Substitutions in a nanobody against a Eubacteriales phage tail assembly protein

The target is a phage tail assembly protein from Eubacteriales, or possibly one domain of it.

Target sequence: MYQEISLRLNDGSEQKFPFLATGTTAYRYKQVFHQDLMILLNKMENSEDDQTDMTVGDKLAFIMNAQAEKKDMNRLNVDAFLTWADQFDGAELFLHMQEFVTLYLGSRRTTSKPKKEAAQLKGK

Starting nanobody, numbered sequentially along the chain: QVQLVESGGGLVQPGGSLRLSCAASGFTGKNFVMGWFRQDPGKEREFVAALRWRDGSTAYADSVKGRFTISRDNAKNTLYLQMNNPKPEDTAVYYCARTFLGEFSDSERHYPYWGQGTQVTVSS

Computed backbone of the complex, before any changes:
């Protein structure tokens, strides 16, 4: 599932970044960050409190951007994530967390989206 | 797995009333927003109304404010849309949707979970 999302860079400009969620997104997330993406998302979603790991969205965005740009999977690491994330204001990726999570969850072939409507959607 | 099932669609006369229901399952938390979107064939989905589950607060599109009322039954995990004084322009497929977390949004990009939709037809 592919989408372009406009993000504000540190210089105040906006740029469209590509994001791609695939069947290997959660696997790559675990290889890079040593955390289970679905366990973290389930905790955030089912928590009585609002507080969870606030970096889950940022890390997910990094993996999906790297997949869209066809980066070498073997070079994805925490240092590459930090370098990539430093392009943005400290809140920018967090403000888009629901879009990143929605893109990922939509890629899992659930019945949560109408198939006809999903086929007509275009990322902007 | 989150699942949403709409019911209650059908034919209604202008000035009449209709109540849509959305039965939700597959989650235990309260930190989300549930809402209604509607769509004409070949168009993008339009936001109708949303309810934040944790505190029961609501938001409405201007086109339905004062005529439609969104509500819930916490015990049944069911969202409602009471459609009073419907107009021919309210004719659409109505979709129930849920966000990942509890921030209001009128953008479908923030809703990873969708029902299959229910047709509402307002006769002229």
């Amino acid at each position: 599932m592919y989408q372009e999302i406009s993000l504000r860079l540190n210089d105040g400009s906006e740029q469209k970044f590509p994001f791609l969620a695939t069947g290997t997104t959660a696997y790559r997330y675990k290889q890079v960050f040593h955390q289970d993406l679905m366990i973290l998302l389930n905790k955030m979603e089912n928590s009585e409190d609002d507080q969870t790991d606030m970096t889950v969205g940022d890390k997910l965005a990094f993996i999906m951007n790297a997949q869209a740009e066809k980066k070498d999977m073997n070079r994805l690491n925490v240092d590459a994530f930090l370098t990539w994330a430093d392009q943005f204001d400290g809140a920018e990726l967090f403000l888009h967390m629901q879009e990143f999570v929605t893109l990922y969850l939509g890629s899992r072939r659930t019945t949560s989206k109408p198939k006809k409507e999903a086929a007509q959607l275009k990322g902007k | 797995q989150v699942q949403l099932v709409e019911s209650g669609g059908g034919l209604v006369q202008p000035g009449g009333s209709l109540r849509l229901s959305c039965a939700a399952s597959g989650f235990t938390g309260k930190n989300f927003v549930m809402g209604w979107f509607r769509q004409d064939p070949g168009k993008e989905r339009e936001f109708v109304a949303a309810l934040r589950w944790r505190d029961g607060s609501t938001a409405y599109a201007d086109s339905v404010k004062g005529r439609f009322t969104i509500s819930r039954d916490n015990a049944k995990n069911t969202l409602y849309l009471q459609m009073n004084n419907p107009k021919p322009e309210d004719t659409a497929v109505y979709y129930c949707a849920r966000t990942f977390l509890g921030e209001f949004s009128d953008s479908e990009r923030h809703y990873p979970y969708w029902g299959q939709g229910t047709q509402v037809t307002v006769s002229s």

All structures and binding effects described here are predicted by computer, and none has been measured in a laboratory.

1. Were the binder to take on K30E and L101Q, the predicted result would be essentially no change in binding. Neither Lys30 nor Glu30, in CDR1, steadily contacts the target. In CDR3, Leu101 rests against target Met44 and hydrogen-bonds through its backbone to target Gln98, whereas Gln101 bonds to the backbone of Met44. The exchange appears roughly even, and the starting design remains the running best.

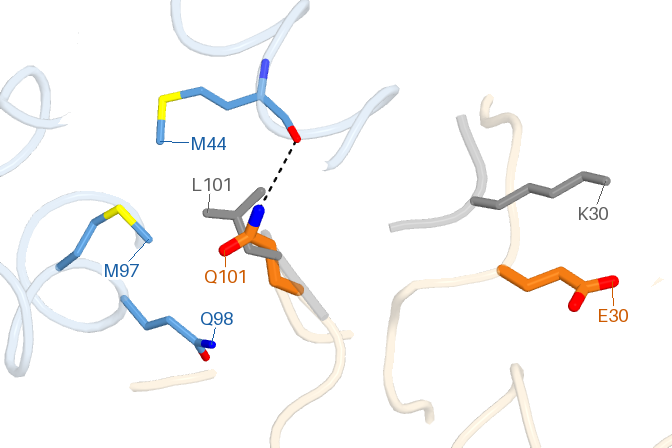
L101Q and K30E with target Met44, Met97 and Gln98, showing old side chains in gray, new ones in orange and target residues in blue. Here and below, any dashes link polar atoms that lie close in one sampled model; the text counts only contacts that most of the models share.

2. F100G with Y111H, both in CDR3, leaves the binder's predicted hold on the target far looser than that of the running best. Phe100 lies against target Leu41, Met44, Glu45, Val101 and Leu105, a largely hydrophobic patch, while Tyr111 only grazes target Thr102. The variant cannot be placed reliably and is dropped. Stripping the side chain from position 100 is a plausible cause, though Y111H may contribute.

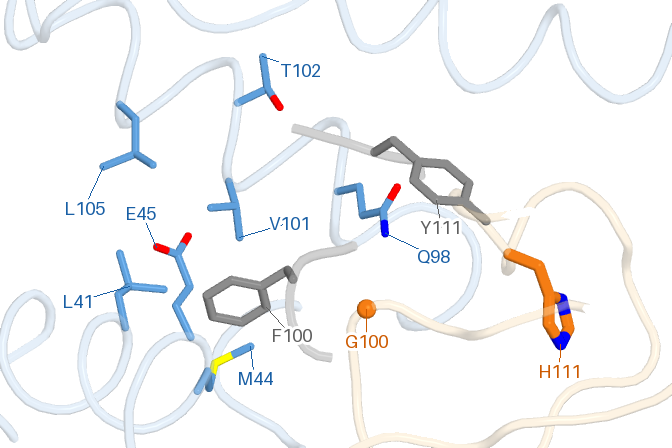
F100G and Y111H with target residues including Leu41, Met44, Val101, Thr102 and Leu105.

3. R54N with E108D probably makes little difference to predicted binding. Arg54, in CDR2, only brushes target Ser47, and Asn54 has no lasting contact. Neither glutamate nor aspartate at CDR3 position 108 engages the target steadily. With little to lose or gain at either site, the running best stands.

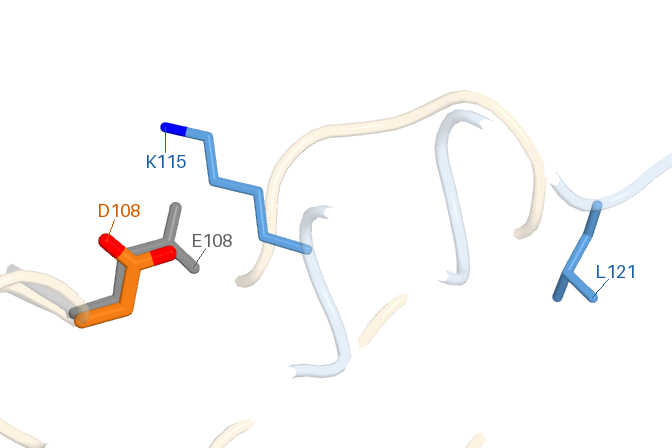
E108D with target Lys115 and Leu121.

4. With R98L and E108Q, the expected result is a large loss of binding. Arg98, in CDR3, lies against target Glu45 and forms a salt bridge with it, which leucine cannot do. No dependable complex emerges, and the pair is discarded. Since Glu108 has no steady contact, suspicion falls mainly on R98L.

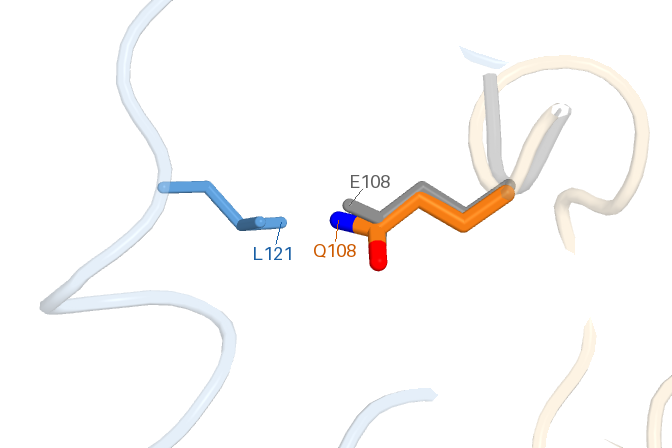
E108Q with target Leu121, the variant overlaid on the earlier design's pose.

5. R98Y alone leaves the modelled grip far weaker than that of the running best. Again the binder has no convincing position on the target, and this time the loss belongs to position 98. Tyrosine can hydrogen-bond, but it lacks the positive charge and flexible reach that seem to suit arginine to target Glu45. Arg98 stays.

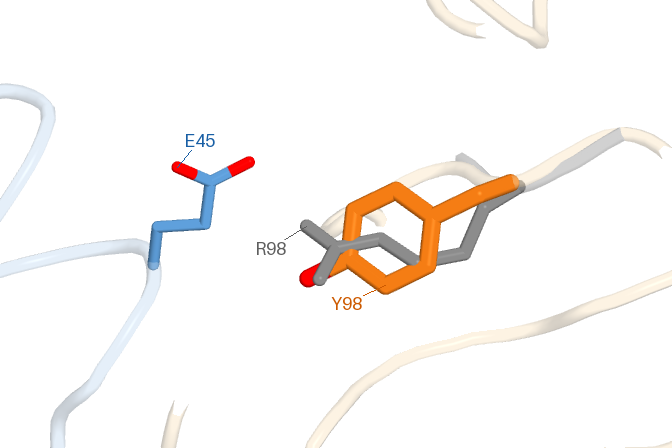
R98Y with target Glu45, the variant overlaid on the earlier design's pose.

6. N31D, in CDR1, is predicted to impair binding severely. Asn31 merely grazes target Ser47, yet the Asp31 variant has no reliable pose, so lost contact hardly explains the result. The target loop continues with Glu48, Asp49 and Asp50, and an added negative charge may be repelled there. The substitution is not kept.

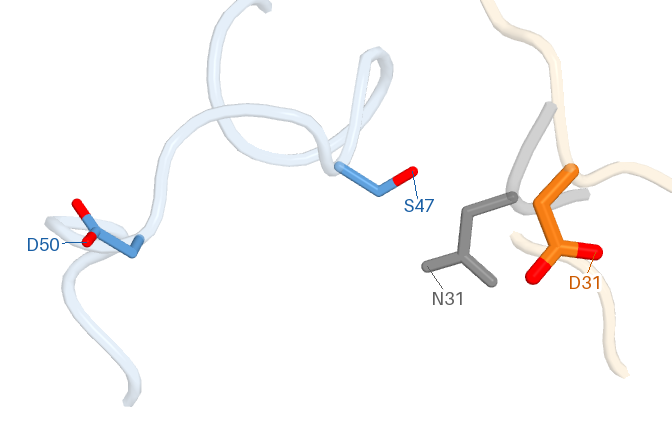
N31D with target Ser47 and Asp50.

7. Were the binder to take on R54M, computed binding would stay much the same. The binder settles differently, and a faint touch of Arg54 on target Ser47 gives way to an equally faint one of Met54 on target Glu48. Position 54 apparently needs no positive charge in this design, and the running best is unchanged.

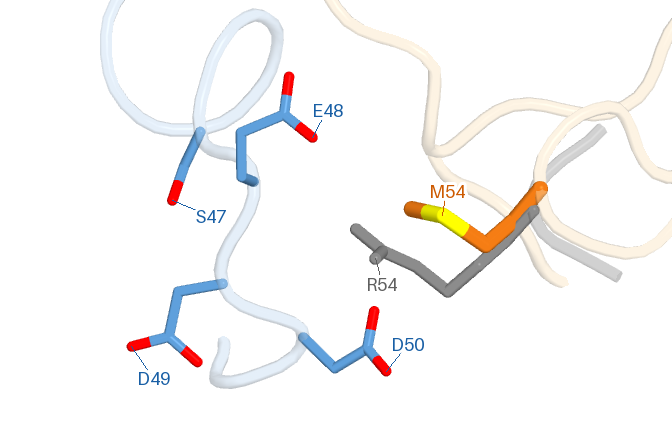
R54M with target Ser47, Glu48, Asp49 and Asp50.

8. N31W with H110S leaves the predicted hold tighter, and this variant becomes the running best. Where Asn31 hardly reached the target loop, Trp31 lies against Asp49 and Asp50 and forms a backbone-to-backbone hydrogen bond with Ser47. Its broad, uncharged ring plausibly covers the loop without repelling it. In CDR3, His110 rested on target Glu99, while the smaller Ser110 only skims Gln98, Glu99 and Thr102.

   The binder also repositions. Its Lys30 gains a backbone bond to target Ser47, and its Glu103 comes near the like-charged target Asp50. Binder Arg98 trades its salt bridge for a hydrogen bond to the backbone of target Glu45, and binder Arg109 loses a salt bridge to target Glu99. Neither substitution is tested alone, so the credit cannot be divided.

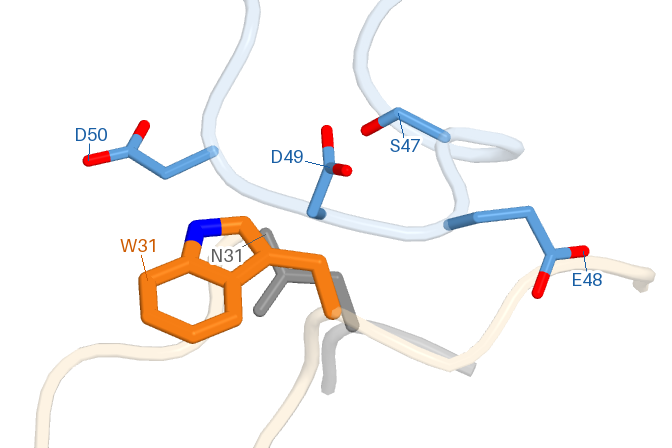
N31W with target Ser47, Glu48, Asp49 and Asp50.

9. F100L probably improves binding, according to the prediction, and is carried forward. Leu100 keeps the contacts with target Met44, Glu45 and Val101 and the backbone bond to target Gln98, but gives up Leu41 and Leu105. Elsewhere, binder Val2, Thr99 and Leu101 gain contact with target Glu45, Gln98 and Thr52, respectively. A smaller side chain that is still hydrophobic may let the surrounding binder sit closer.

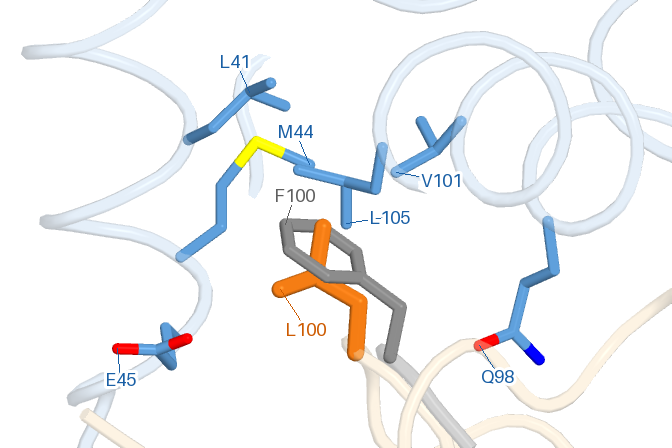
F100L with target Leu41, Met44, Glu45, Gln98, Val101 and Leu105.

10. Were the binder to adopt K30H, the predicted result would be no real change in binding. His30 retains the backbone bond to target Ser47 and adds a hydrogen bond to target Glu48. However, binder Leu101 loses touch with target Thr52, and binder Pro112 loses a backbone bond to the target's Arg109. These changes may cancel out, and Lys30 is retained.

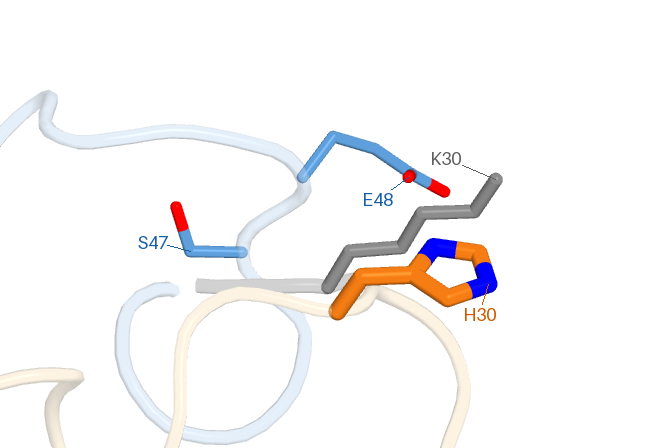
K30H with target Ser47 and Glu48.

11. R109F with Y111D leaves the computed hold far looser than that of the running best. Binder Arg109 lies against target Gln3 and hydrogen-bonds to the backbone of target Glu4, while its own backbone bonds to target Thr102. Tyr111 touches Thr102 only lightly. The variant yields no trustworthy complex and is set aside. A rigid ring may fit poorly at 109, or Tyr111 may help shape CDR3, but the pair cannot distinguish these explanations.

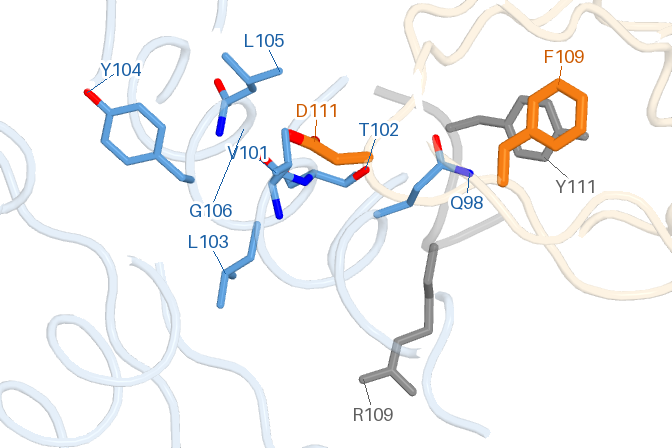
R109F and Y111D with target residues including Gln98, Val101, Thr102 and Leu105, the variant overlaid on the earlier design's pose.

12. P112I, in CDR3, is expected to impair binding. Like Pro112, Ile112 sits against target Thr102 and Leu105, but it meets the target's Arg109 through packing in place of a backbone hydrogen bond. The binder moves, losing the contact of its Val2 with target Glu45 and backbone-mediated bonds from its Thr28 to target Asn46 and its Arg98 to Glu45. Proline's compact, rigid ring may hold the loop in a shape that supports those contacts, and it stays.

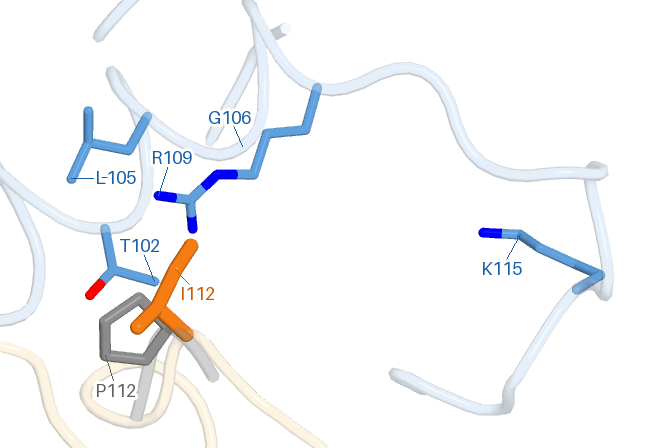
P112I with target Thr102, Leu105, Gly106, Arg109 and Lys115.

13. With E103Y, in CDR3, the predicted result is an improvement in binding. Glu103 places a negative charge near target Asp50. Tyr103 instead hydrogen-bonds to Asp50 and lies against it and target Phe94 and Gln98, preserving the backbone bond to Gln98. Relief of repulsion and added aromatic packing probably both help, and the variant becomes the running best.

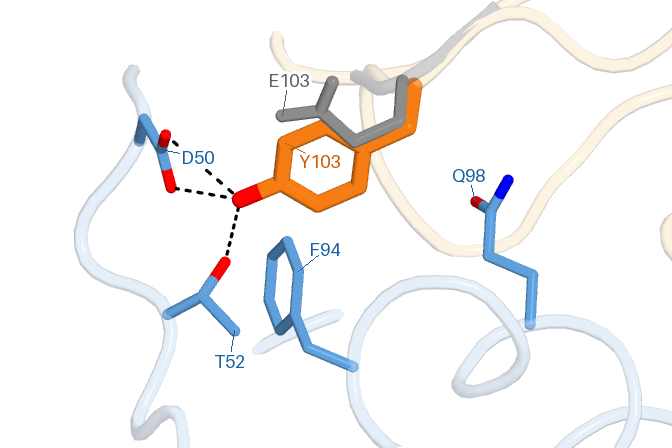
E103Y with target Asp50, Thr52, Phe94 and Gln98.

14. F27Y with L101V leaves the modelled hold tighter than that of the running best, and both are adopted. In CDR1, Phe27 grazes target Asn46, and Tyr27 also brushes Glu45. Val101 keeps leucine's contact with target Met44 and its backbone bond to Gln98, but leans on Gln98 instead of Met97. Binder Tyr103 makes the opposite switch, from Gln98 to Met97. Binder Tyr113 gains contact with target Leu105, while Ser110 loses a backbone bond to target Thr102. The shorter valine may give Tyr103 room, although neither substitution is isolated.

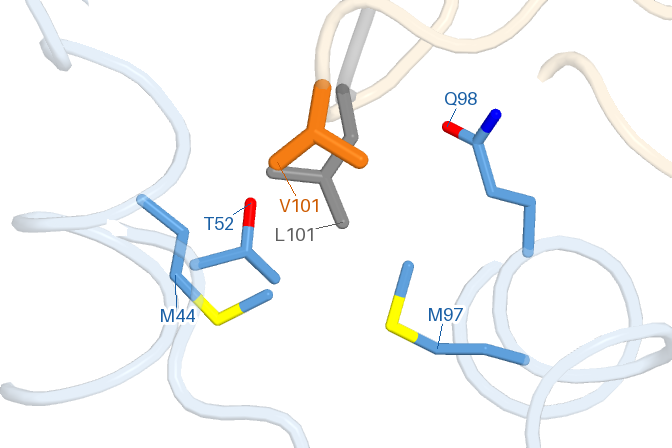
L101V with target Met44, Thr52, Met97 and Gln98.

15. R109K probably makes no appreciable difference to predicted binding. Lys109 keeps the backbone bond to target Thr102 but loses arginine's contacts with target Gln3, Glu4 and Glu99. Those contacts therefore seem dispensable, at least when a long, positive side chain remains. The running best keeps Arg109.

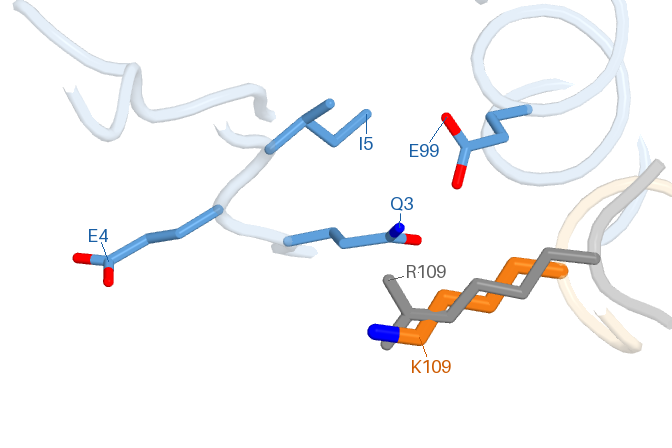
R109K with target Gln3, Glu4, Ile5 and Glu99.

The overall best design is variant 14, which carries F27Y, N31W, F100L, L101V, E103Y and H110S. Its interface is modelled with confidence, and it is predicted to bind far better than the starting nanobody.

Final sequence: QVQLVESGGGLVQPGGSLRLSCAASGYTGKWFVMGWFRQDPGKEREFVAALRWRDGSTAYADSVKGRFTISRDNAKNTLYLQMNNPKPEDTAVYYCARTLVGYFSDSERSYPYWGQGTQVTVSS

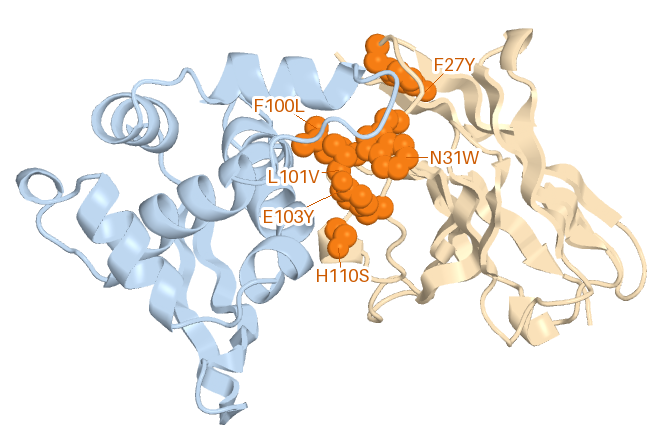
The whole final complex, with the target in pale blue, the binder in pale orange and side chains that differ from the start as orange spheres.

Against this target, the predictions favor a CDR3 that covers the helical surface around Met44, Glu45 and Phe94 to Leu105. Binder position 100 suits a hydrophobic side chain, leucine more than phenylalanine, and valine fits at 101. Tyrosine at 103 links target Asp50 and Thr52 to Phe94 and Met97, and the backbones of all three binder residues bond to target Gln98. Arginine is favored at 98, although it ends up bonding to the backbone of target Glu45 without a salt bridge. Proline is preferred at 112, beside Tyr113, which contacts target Glu45 and Leu105. Position 109 accepts arginine or lysine.

In CDR1, the predictions favor a large, neutral tryptophan at 31 against the target's acidic loop, as found together with Ser110. Binder Thr28 bonds to target Asn46, and the backbones of 30 and 31 bond to Ser47. The side chains at 30, 54 and 108 appear more tolerant.

The predictions argue against negative charge at binder positions 31 and 103, tyrosine or probably leucine at 98, and isoleucine at 112. Glycine at 100, phenylalanine at 109 and replacement of Tyr111 also call for caution, though each appears only in a pair with much weaker predicted binding.